# Substitutions in a minibinder against a fructose PTS IIA component

The target is the IIA component of a fructose-subfamily phosphotransferase system (PTS) from Bacillales, a system that couples sugar uptake to phosphorylation. The site combines a helical surface, lined with nonpolar and polar side chains, with neighbouring loops. All structures and outcomes here were computed, so even plausible effects on binding remain unmeasured.

Target sequence: MRITDLLTEDTIILDLKAQTKKEVIEELANVLEKTGKLHDRETFIEAIFAREAQSTTGIGEGIAIPHAKTKAVRTPAVVFGRSKDGIDYDALDGKQSHLFFMIAAPEGANNTHLEALSRLSTLLMDSSFRSKIENALTKQQVIQAIQEGSVKKSMKSHHGLPFEGK

Starting binder, 67 residues: DEDEEKEEMYRKLFRSIPADERPELLRLLAEQLGDDPERLARYFRAFAKDDELREVLEEYIEEALSQ

Predicted starting complex, target first:
């Protein structure tokens, strides 16, 4: 599974209007409803809050990854939202959150939300990737950064490309 | 130290999910980080120091050794 199978330009908000944790969750969930990803918006939002009540998904360094697996989800999807000023999301490091990846997964045998969470978290742990997403000017730039970050090459950042021929 | 930052972020990530989902998330992350064994070992050391996450790591290692 690739993140871009779940996250498209239609599920990107470059400038979140939300001012509170509750408003962020609602604004991101509205995108899922508008794009036809939910059977029931209110049940989905309740599932997100239930997960947050166990432990915040504000994992620090400006990142939050709200997620839920629930029958209220019709189609698995990821919504990206960005807040330039930051929002108090009760993050584990006590700092504001700026980058939000909401993961919606249907109930079932598959662990789609864990696969998405695993791949997204690997990208988000890279400060270079976070910088690209923070500075993106278009939704397409966000998609491209995710695609480029998801491709693991044998080349290391400190090694040049092999010299072909001589 | 960026590696120490990542260790702490991974620890916080695991604490942000239900305990019954942590073993599968660890397995998935180990598969993704397997081409960087030094980094994977570093994150495992951070888990070993965390009282809640130590058991997840021990179960993962036991399963891997039994194969």
């Amino acid at each position: 599974m690739r993140i871009t199978d779940l996250l498209t330009e239609d599920t990107i908000i470059l400038d979140l209007k939300a001012q509170t944790k509750k408003e962020v969750i609602e604004e991101l969930a509205n995108v899922l409803e508008k794009t036809g990803k939910l059977h029931d918006r209110e049940t989905f939002i309740e599932a997100i809050f239930a997960r947050e009540a166990q432990s915040t998904t504000g994992i620090g360094e400006g990142i939050a990854i709200p997620h839920a697996k629930t029958k209220a989800v019709r189609t698995p999807a990821v919504v990206f939202g960005r807040s330039k000023d930051g929002i108090d999301y009760d993050a584990l490091d006590g700092k504001q959150s700026h980058l939000f990846f909401m993961i919606a997964a249907p109930e079932g045998a598959n662990n789609t939300h864990l696969e998405a969470l695993s791949r997204l978290s690997t990208l988000l742990m890279d400060s270079s990737f976070r910088s690209k997403i923070e500075n993106a000017l278009t939704k397409q730039q966000v998609i491209q950064a995710i695609q480029e970050g998801s491709v693991k090459k044998s080349m290391k950042s400190h090694h040049g490309l092999p010299f072909e021929g001589k | 130290d960026e590696d120490e930052e990542k260790e702490e972020m991974y620890r916080k990530l695991f604490r942000s999910i239900p305990a019954d989902e942590r073993p599968e998330l660890l397995r998935l992350l180990a598969e993704q980080l397997g081409d960087d064994p030094e980094r994977l070992a570093r994150y495992f050391r951070a888990f070993a120091k965390d009282d809640e996450l130590r058991e997840v790591l021990e179960e993962y290692i036991e399963e891997a050794l039994s194969q």

In the starting model, the binder's first helix lay against target Ile59, Glu61 and Met125, while its second followed the target's helical stretch from His113 to Thr122. Each mutant was compared with the parent sequence, meaning the best design up to that point.

## E21Y

E21Y underperformed in silico and was dropped. Glu21, in the binder's second helix, had formed a salt bridge with target Arg51 and a hydrogen bond with His113, while touching Leu114. Tyrosine kept only the Leu114 contact, suggesting that an uncharged ring was a poor substitute for a carboxylate beside these polar partners.

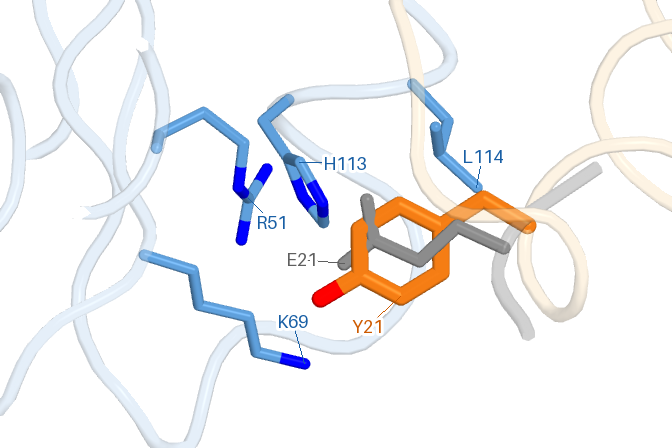
E21Y near target Arg51, His113 and Leu114, with the old side chain gray, the new one orange and target residues blue. These views use one predicted model apiece and draw its polar contacts as dashes; the text counts only contacts that most of the models share.

## K6V, M9H and K12W

This first-helix mutant came out behind the parent sequence in the prediction. Val6 and Trp12 preserved the lysines' contacts, with target Met125 and with Ile59 and Leu92 respectively. His9 still met Met125 but lost methionine's contact with Glu61. That loss may have mattered, although no substitution could be blamed individually.

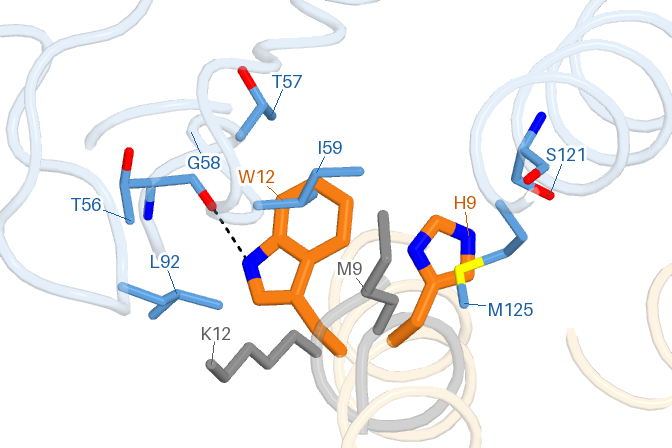
K12W and M9H with target Ile59, Leu92 and Met125.

## M9F, L13K and S16F

Together, M9F, L13K and S16F underperformed badly in silico, and the binder could not be placed reliably. Its Leu13 had rested against target Leu117, Ser121 and Met125, a largely nonpolar patch where burying lysine's charge would probably be costly. The two new rings could also have crowded the first helix.

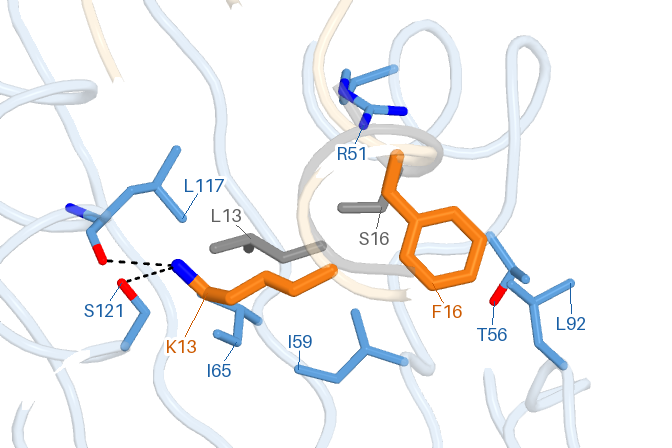
S16F and L13K with target Arg51, Ile59, Leu117 and Ser121.

## E5Y, M9R and Y10V

The prediction put this mutant far behind, with the binder shifted on the target. Tyr5 lost glutamate's salt bridge to target Arg130, and binder residues 6, 9 and 10 all left Met125. Arg9 also brought a positive charge close to Arg130, so repulsion plausibly compounded the lost packing.

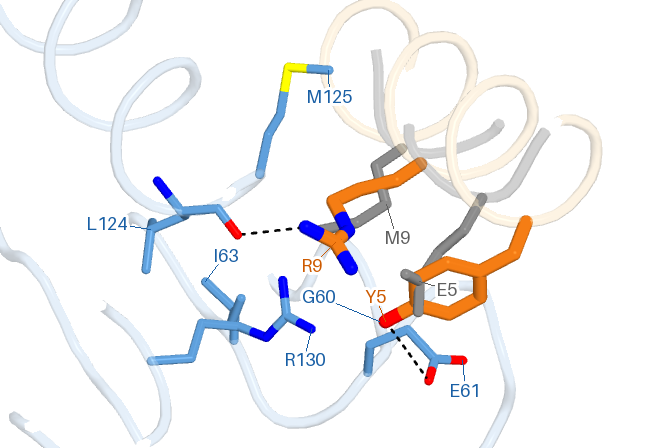
M9R and E5Y with target Glu61, Met125 and Arg130.

## K6E, Y10T and G34E

K6E, Y10T and G34E outperformed the starting design in silico and were carried forward. Glu6 stayed against target Met125, which the smaller Thr10 only grazed. In a binder loop, Glu34 formed a salt bridge with target Lys152 where glycine had made no lasting contact, and binder Arg39 gained a hydrogen bond to the Thr122 backbone. These additions may have outweighed lost contacts, including binder Gln32's hydrogen bond to Thr122.

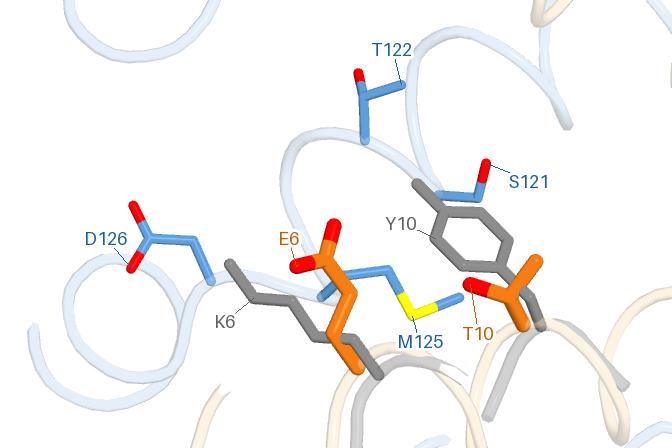
K6E and Y10T with target Thr122, Met125 and Asp126.

## M9L and Y60W

M9L with Y60W came out level in the prediction, leaving the parent sequence in place. Leu9 kept target Glu61 and Met125 and also reached Ile59, Gly60 and Ile63, without evident benefit. Position 60, in the binder's fourth helix, stayed clear of the target with either ring.

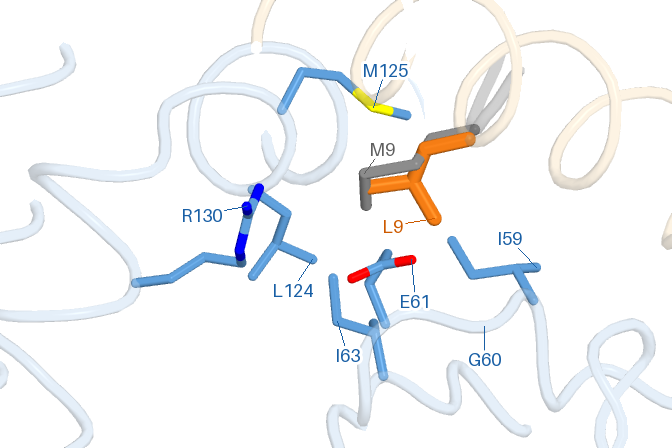
M9L with target Ile59, Glu61, Ile63 and Met125.

## K12R and Q32L

This pair came out ahead in the prediction and joined the parent sequence. Arg12 retained lysine's packing against target Ile59 and Leu92, and added a hydrogen bond to the Ile59 backbone. Arginine suits such a spot, having a nonpolar stem and a tip that donates hydrogen bonds. In the second helix, Leu32 covered target Ser118 as well as Arg119, which glutamine had already touched. Either substitution, or both, could have supplied the gain.

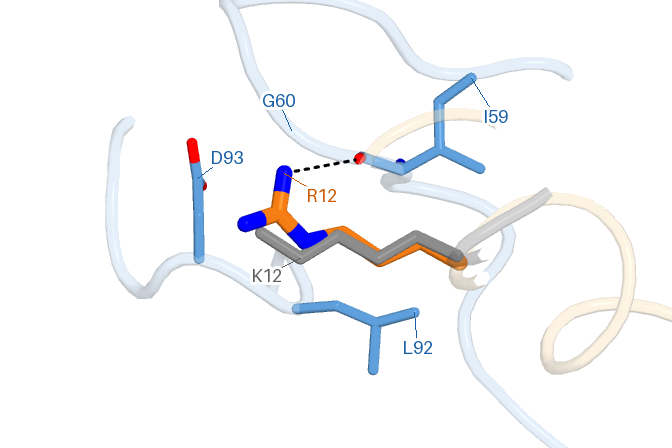
K12R with target Ile59, Gly60 and Leu92.

## S16I, I17V and D36P

With S16I, I17V and D36P, the binder underperformed by a wide margin in silico. Ile16, ending the first helix, extended serine's contact with target Thr57 to Ile59, Ile65 and His67, and its backbone bonded to Arg51. Loop residues Val17 and Pro36 merely brushed the target. The contacts did not explain the decline, though crowding or backbone strain were possibilities.

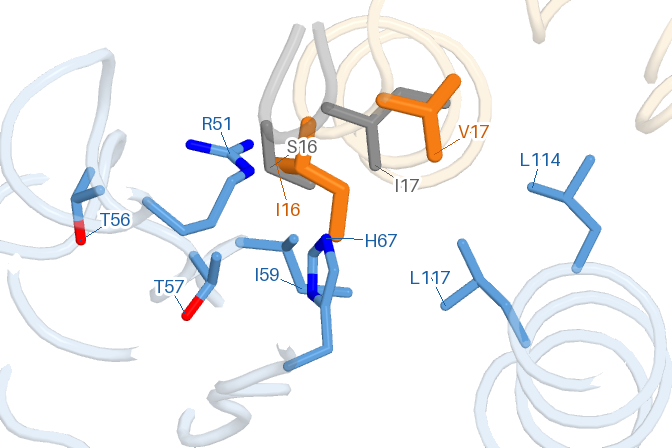
S16I and I17V with target Arg51, Thr57, Ile59 and His67.

## M9F, L29V and L32M

The combination fell behind the parent sequence in the prediction. Phe9 spread onto target Ile59, Ile63 and Leu124, Val29 kept Ser118, and Met32 added Thr122. However, binder Glu5 lost its contacts with Glu61 and Arg130, and binder Leu13 exchanged Leu117 for Ile59 and Ser121. The ring may have unsettled its neighbours, but it was never tested alone.

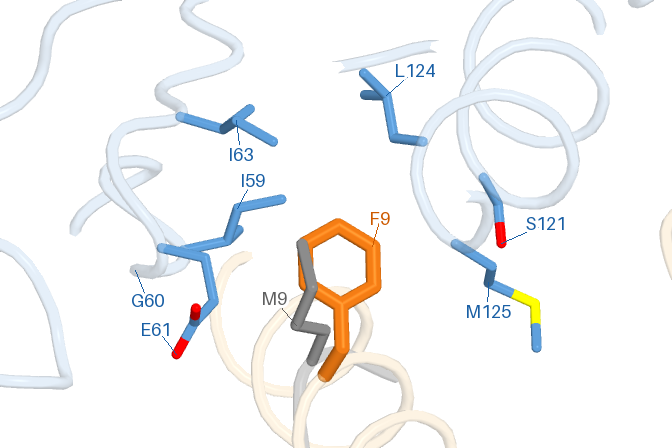
M9F with target Ile59, Ile63, Leu124 and Met125.

## R12L, E21M and L32F

In silico, this mutant underperformed severely. Leu12 kept target Leu92 but lost both the packing and the hydrogen bond with Ile59. Met21 gave up glutamate's bonds to Arg51 and His113, while Phe32 traded Ser118 for Thr122. Removing polar anchors from both helices was a likely cause, consistent with E21Y.

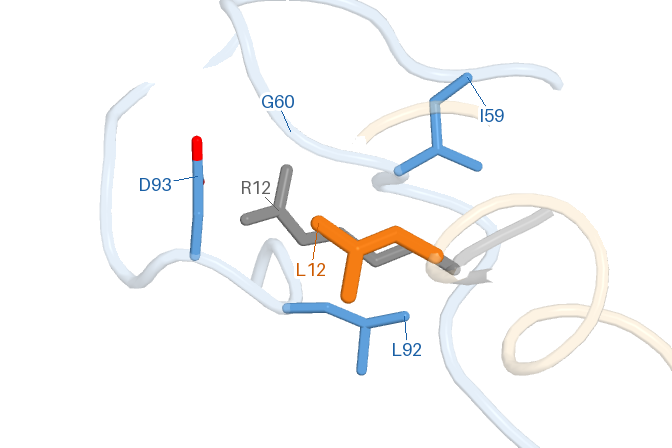
R12L with target Ile59, Gly60 and Leu92.

## I17T

I17T outperformed the parent sequence in silico and was retained. Neither isoleucine nor threonine did more than skim the target from the loop after the first helix. Next door, however, binder Ser16 gained hydrogen bonds to target Arg51 and the Thr56 backbone, while binder Arg15 lost its backbone bond to Ser55. The benefit therefore seemed indirect, perhaps because a smaller, polar residue let this turn settle differently.

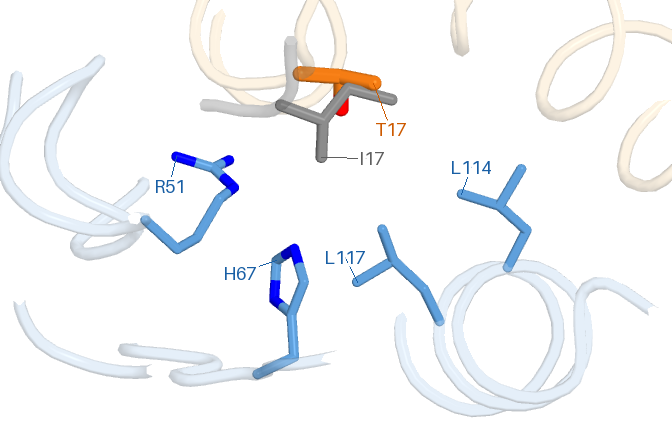
I17T with target Arg51, His67, Leu114 and Leu117.

## D1S

D1S made no appreciable difference to the prediction and was not kept. Neither aspartate nor serine at the binder's N-terminus held a steady contact with the target, so this charge appeared dispensable.

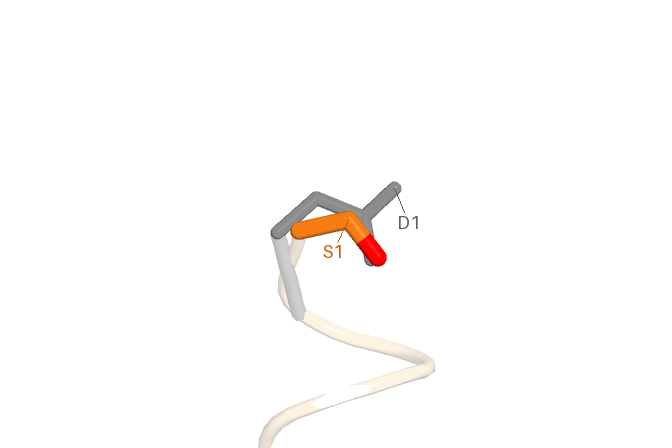
D1S, with no target residue close enough to be drawn.

## E5I

E5I tied with the parent sequence in silico and was set aside. Ile5 still leaned on target Glu61, but lacked both glutamate's salt bridge to Arg130 and its like-charge encounter with Glu61. Losing an attraction and a repulsion together may have cancelled out.

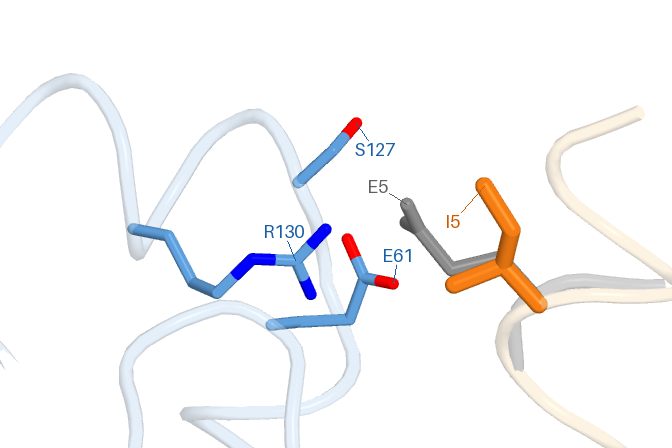
E5I with target Glu61, Ser127 and Arg130.

## M9L

On its own, M9L again drew level in the prediction, so methionine stayed. Leucine once more added target Ile59, Gly60 and Ile63 to Glu61 and Met125. Touching more residues did not in itself improve predicted binding.

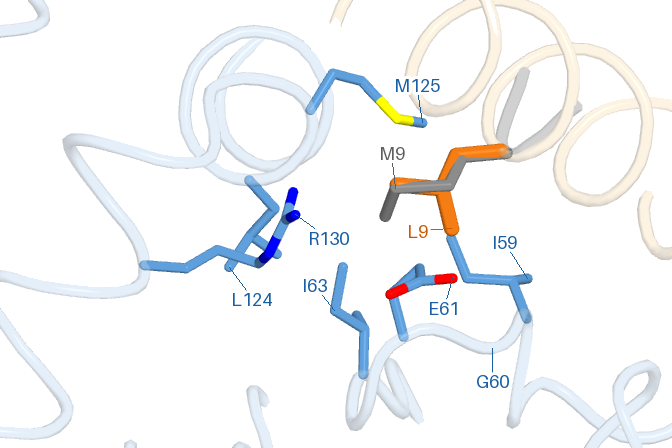
M9L with target Ile59, Gly60, Glu61, Ile63 and Met125.

## E6M, L25A and D35E

These substitutions came out behind in the prediction, and the binder moved. Ala25 lost leucine's second-helix packing against target Leu117 and Ser118, though its backbone bonded to Ser118. Binder residues 6, 9 and 13 all slipped off Met125, with Met6 moving to Glu61 and Arg130. Loop position 35 remained marginal. Shortening Leu25 may have removed a support for the original orientation.

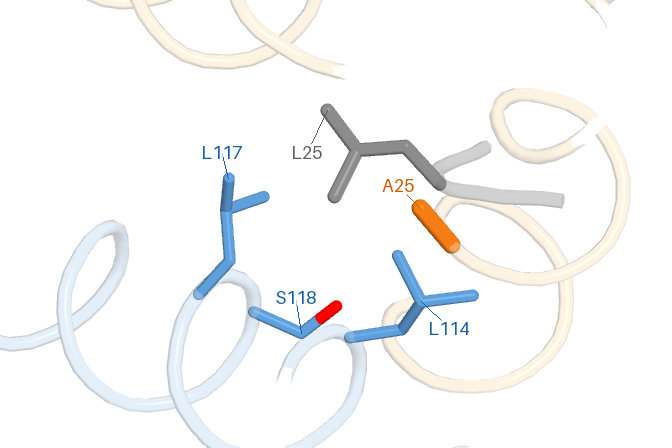
L25A with target Leu114, Leu117 and Ser118.

## L13A and E24R

L13A with E24R underperformed sharply in silico, yielding no dependable binding arrangement. Binder Leu13 had spanned target Leu117 and Met125, a gap alanine is probably too short to fill. Glu24 had touched target Leu114, and its charge reversal could also have contributed. Still, both mutants that replaced Leu13 lost a well-defined position on the target.

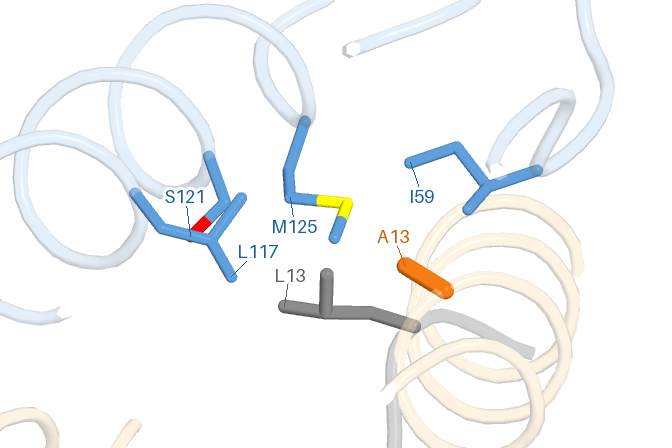
L13A, laid onto the earlier design's pose, with target Ile59, Leu117, Ser121 and Met125.

## L57A

The prediction was essentially unchanged by L57A, which was not adopted. This fourth-helix position made no persistent target contact as leucine or alanine. Elsewhere, binder Leu13 gained contact with Ile59 and binder Arg39 stopped packing against Thr122, with no net effect.

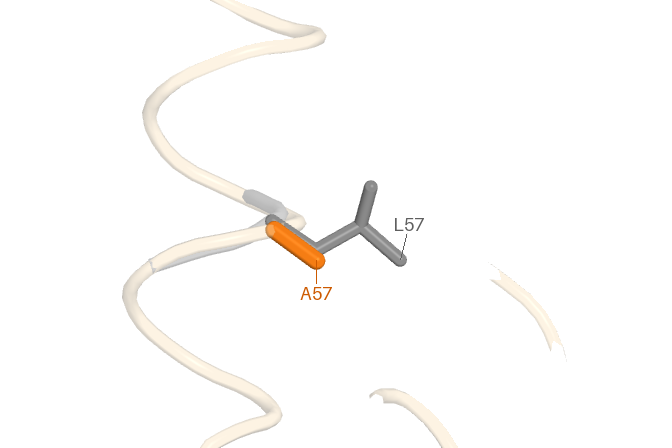
L57A, with no target residue near enough to be shown.

## The resulting design and what the target favors

The best design carried K6E, Y10T, K12R, I17T, Q32L and G34E. It came out far ahead of the start in the prediction, with a confidently modelled interface.

Final binder: DEDEEEEEMTRRLFRSTPADERPELLRLLAELLEDDPERLARYFRAFAKDDELREVLEEYIEEALSQ

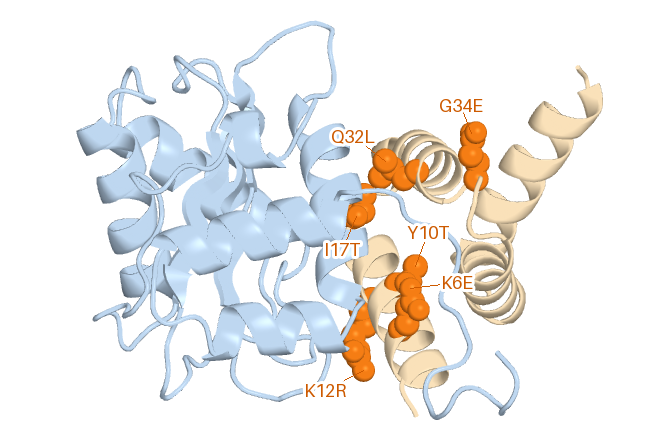
The final complex, with the target pale blue, the binder pale orange and side chains that differ from the start as orange spheres.

The predictions favor an aliphatic centre: binder Leu13 against target Leu117 and Met125, methionine or leucine at position 9 beside Met125, and leucines at 25, 28, 29 and 32 along the target helix from Leu114 to Arg119.

Around it, they favor well-placed polar groups: binder Arg12 bonding to the Ile59 backbone, Ser16 to Arg51 and Thr56 with threonine at 17, and Glu21 to His113. The salt bridges from Glu21 to Arg51 and from Glu34 to Lys152 were absent from the final model, making them less certain guides. Binder positions 1, 5, 57 and 60 tolerated some change.

The predictions argue against replacing Glu21 with tyrosine. On the weaker evidence of combined substitutions, they also discourage charging or shortening Leu13, shortening Leu25, enlarging Ser16, removing the positive charge at 12, and placing a ring or a positive charge at 9.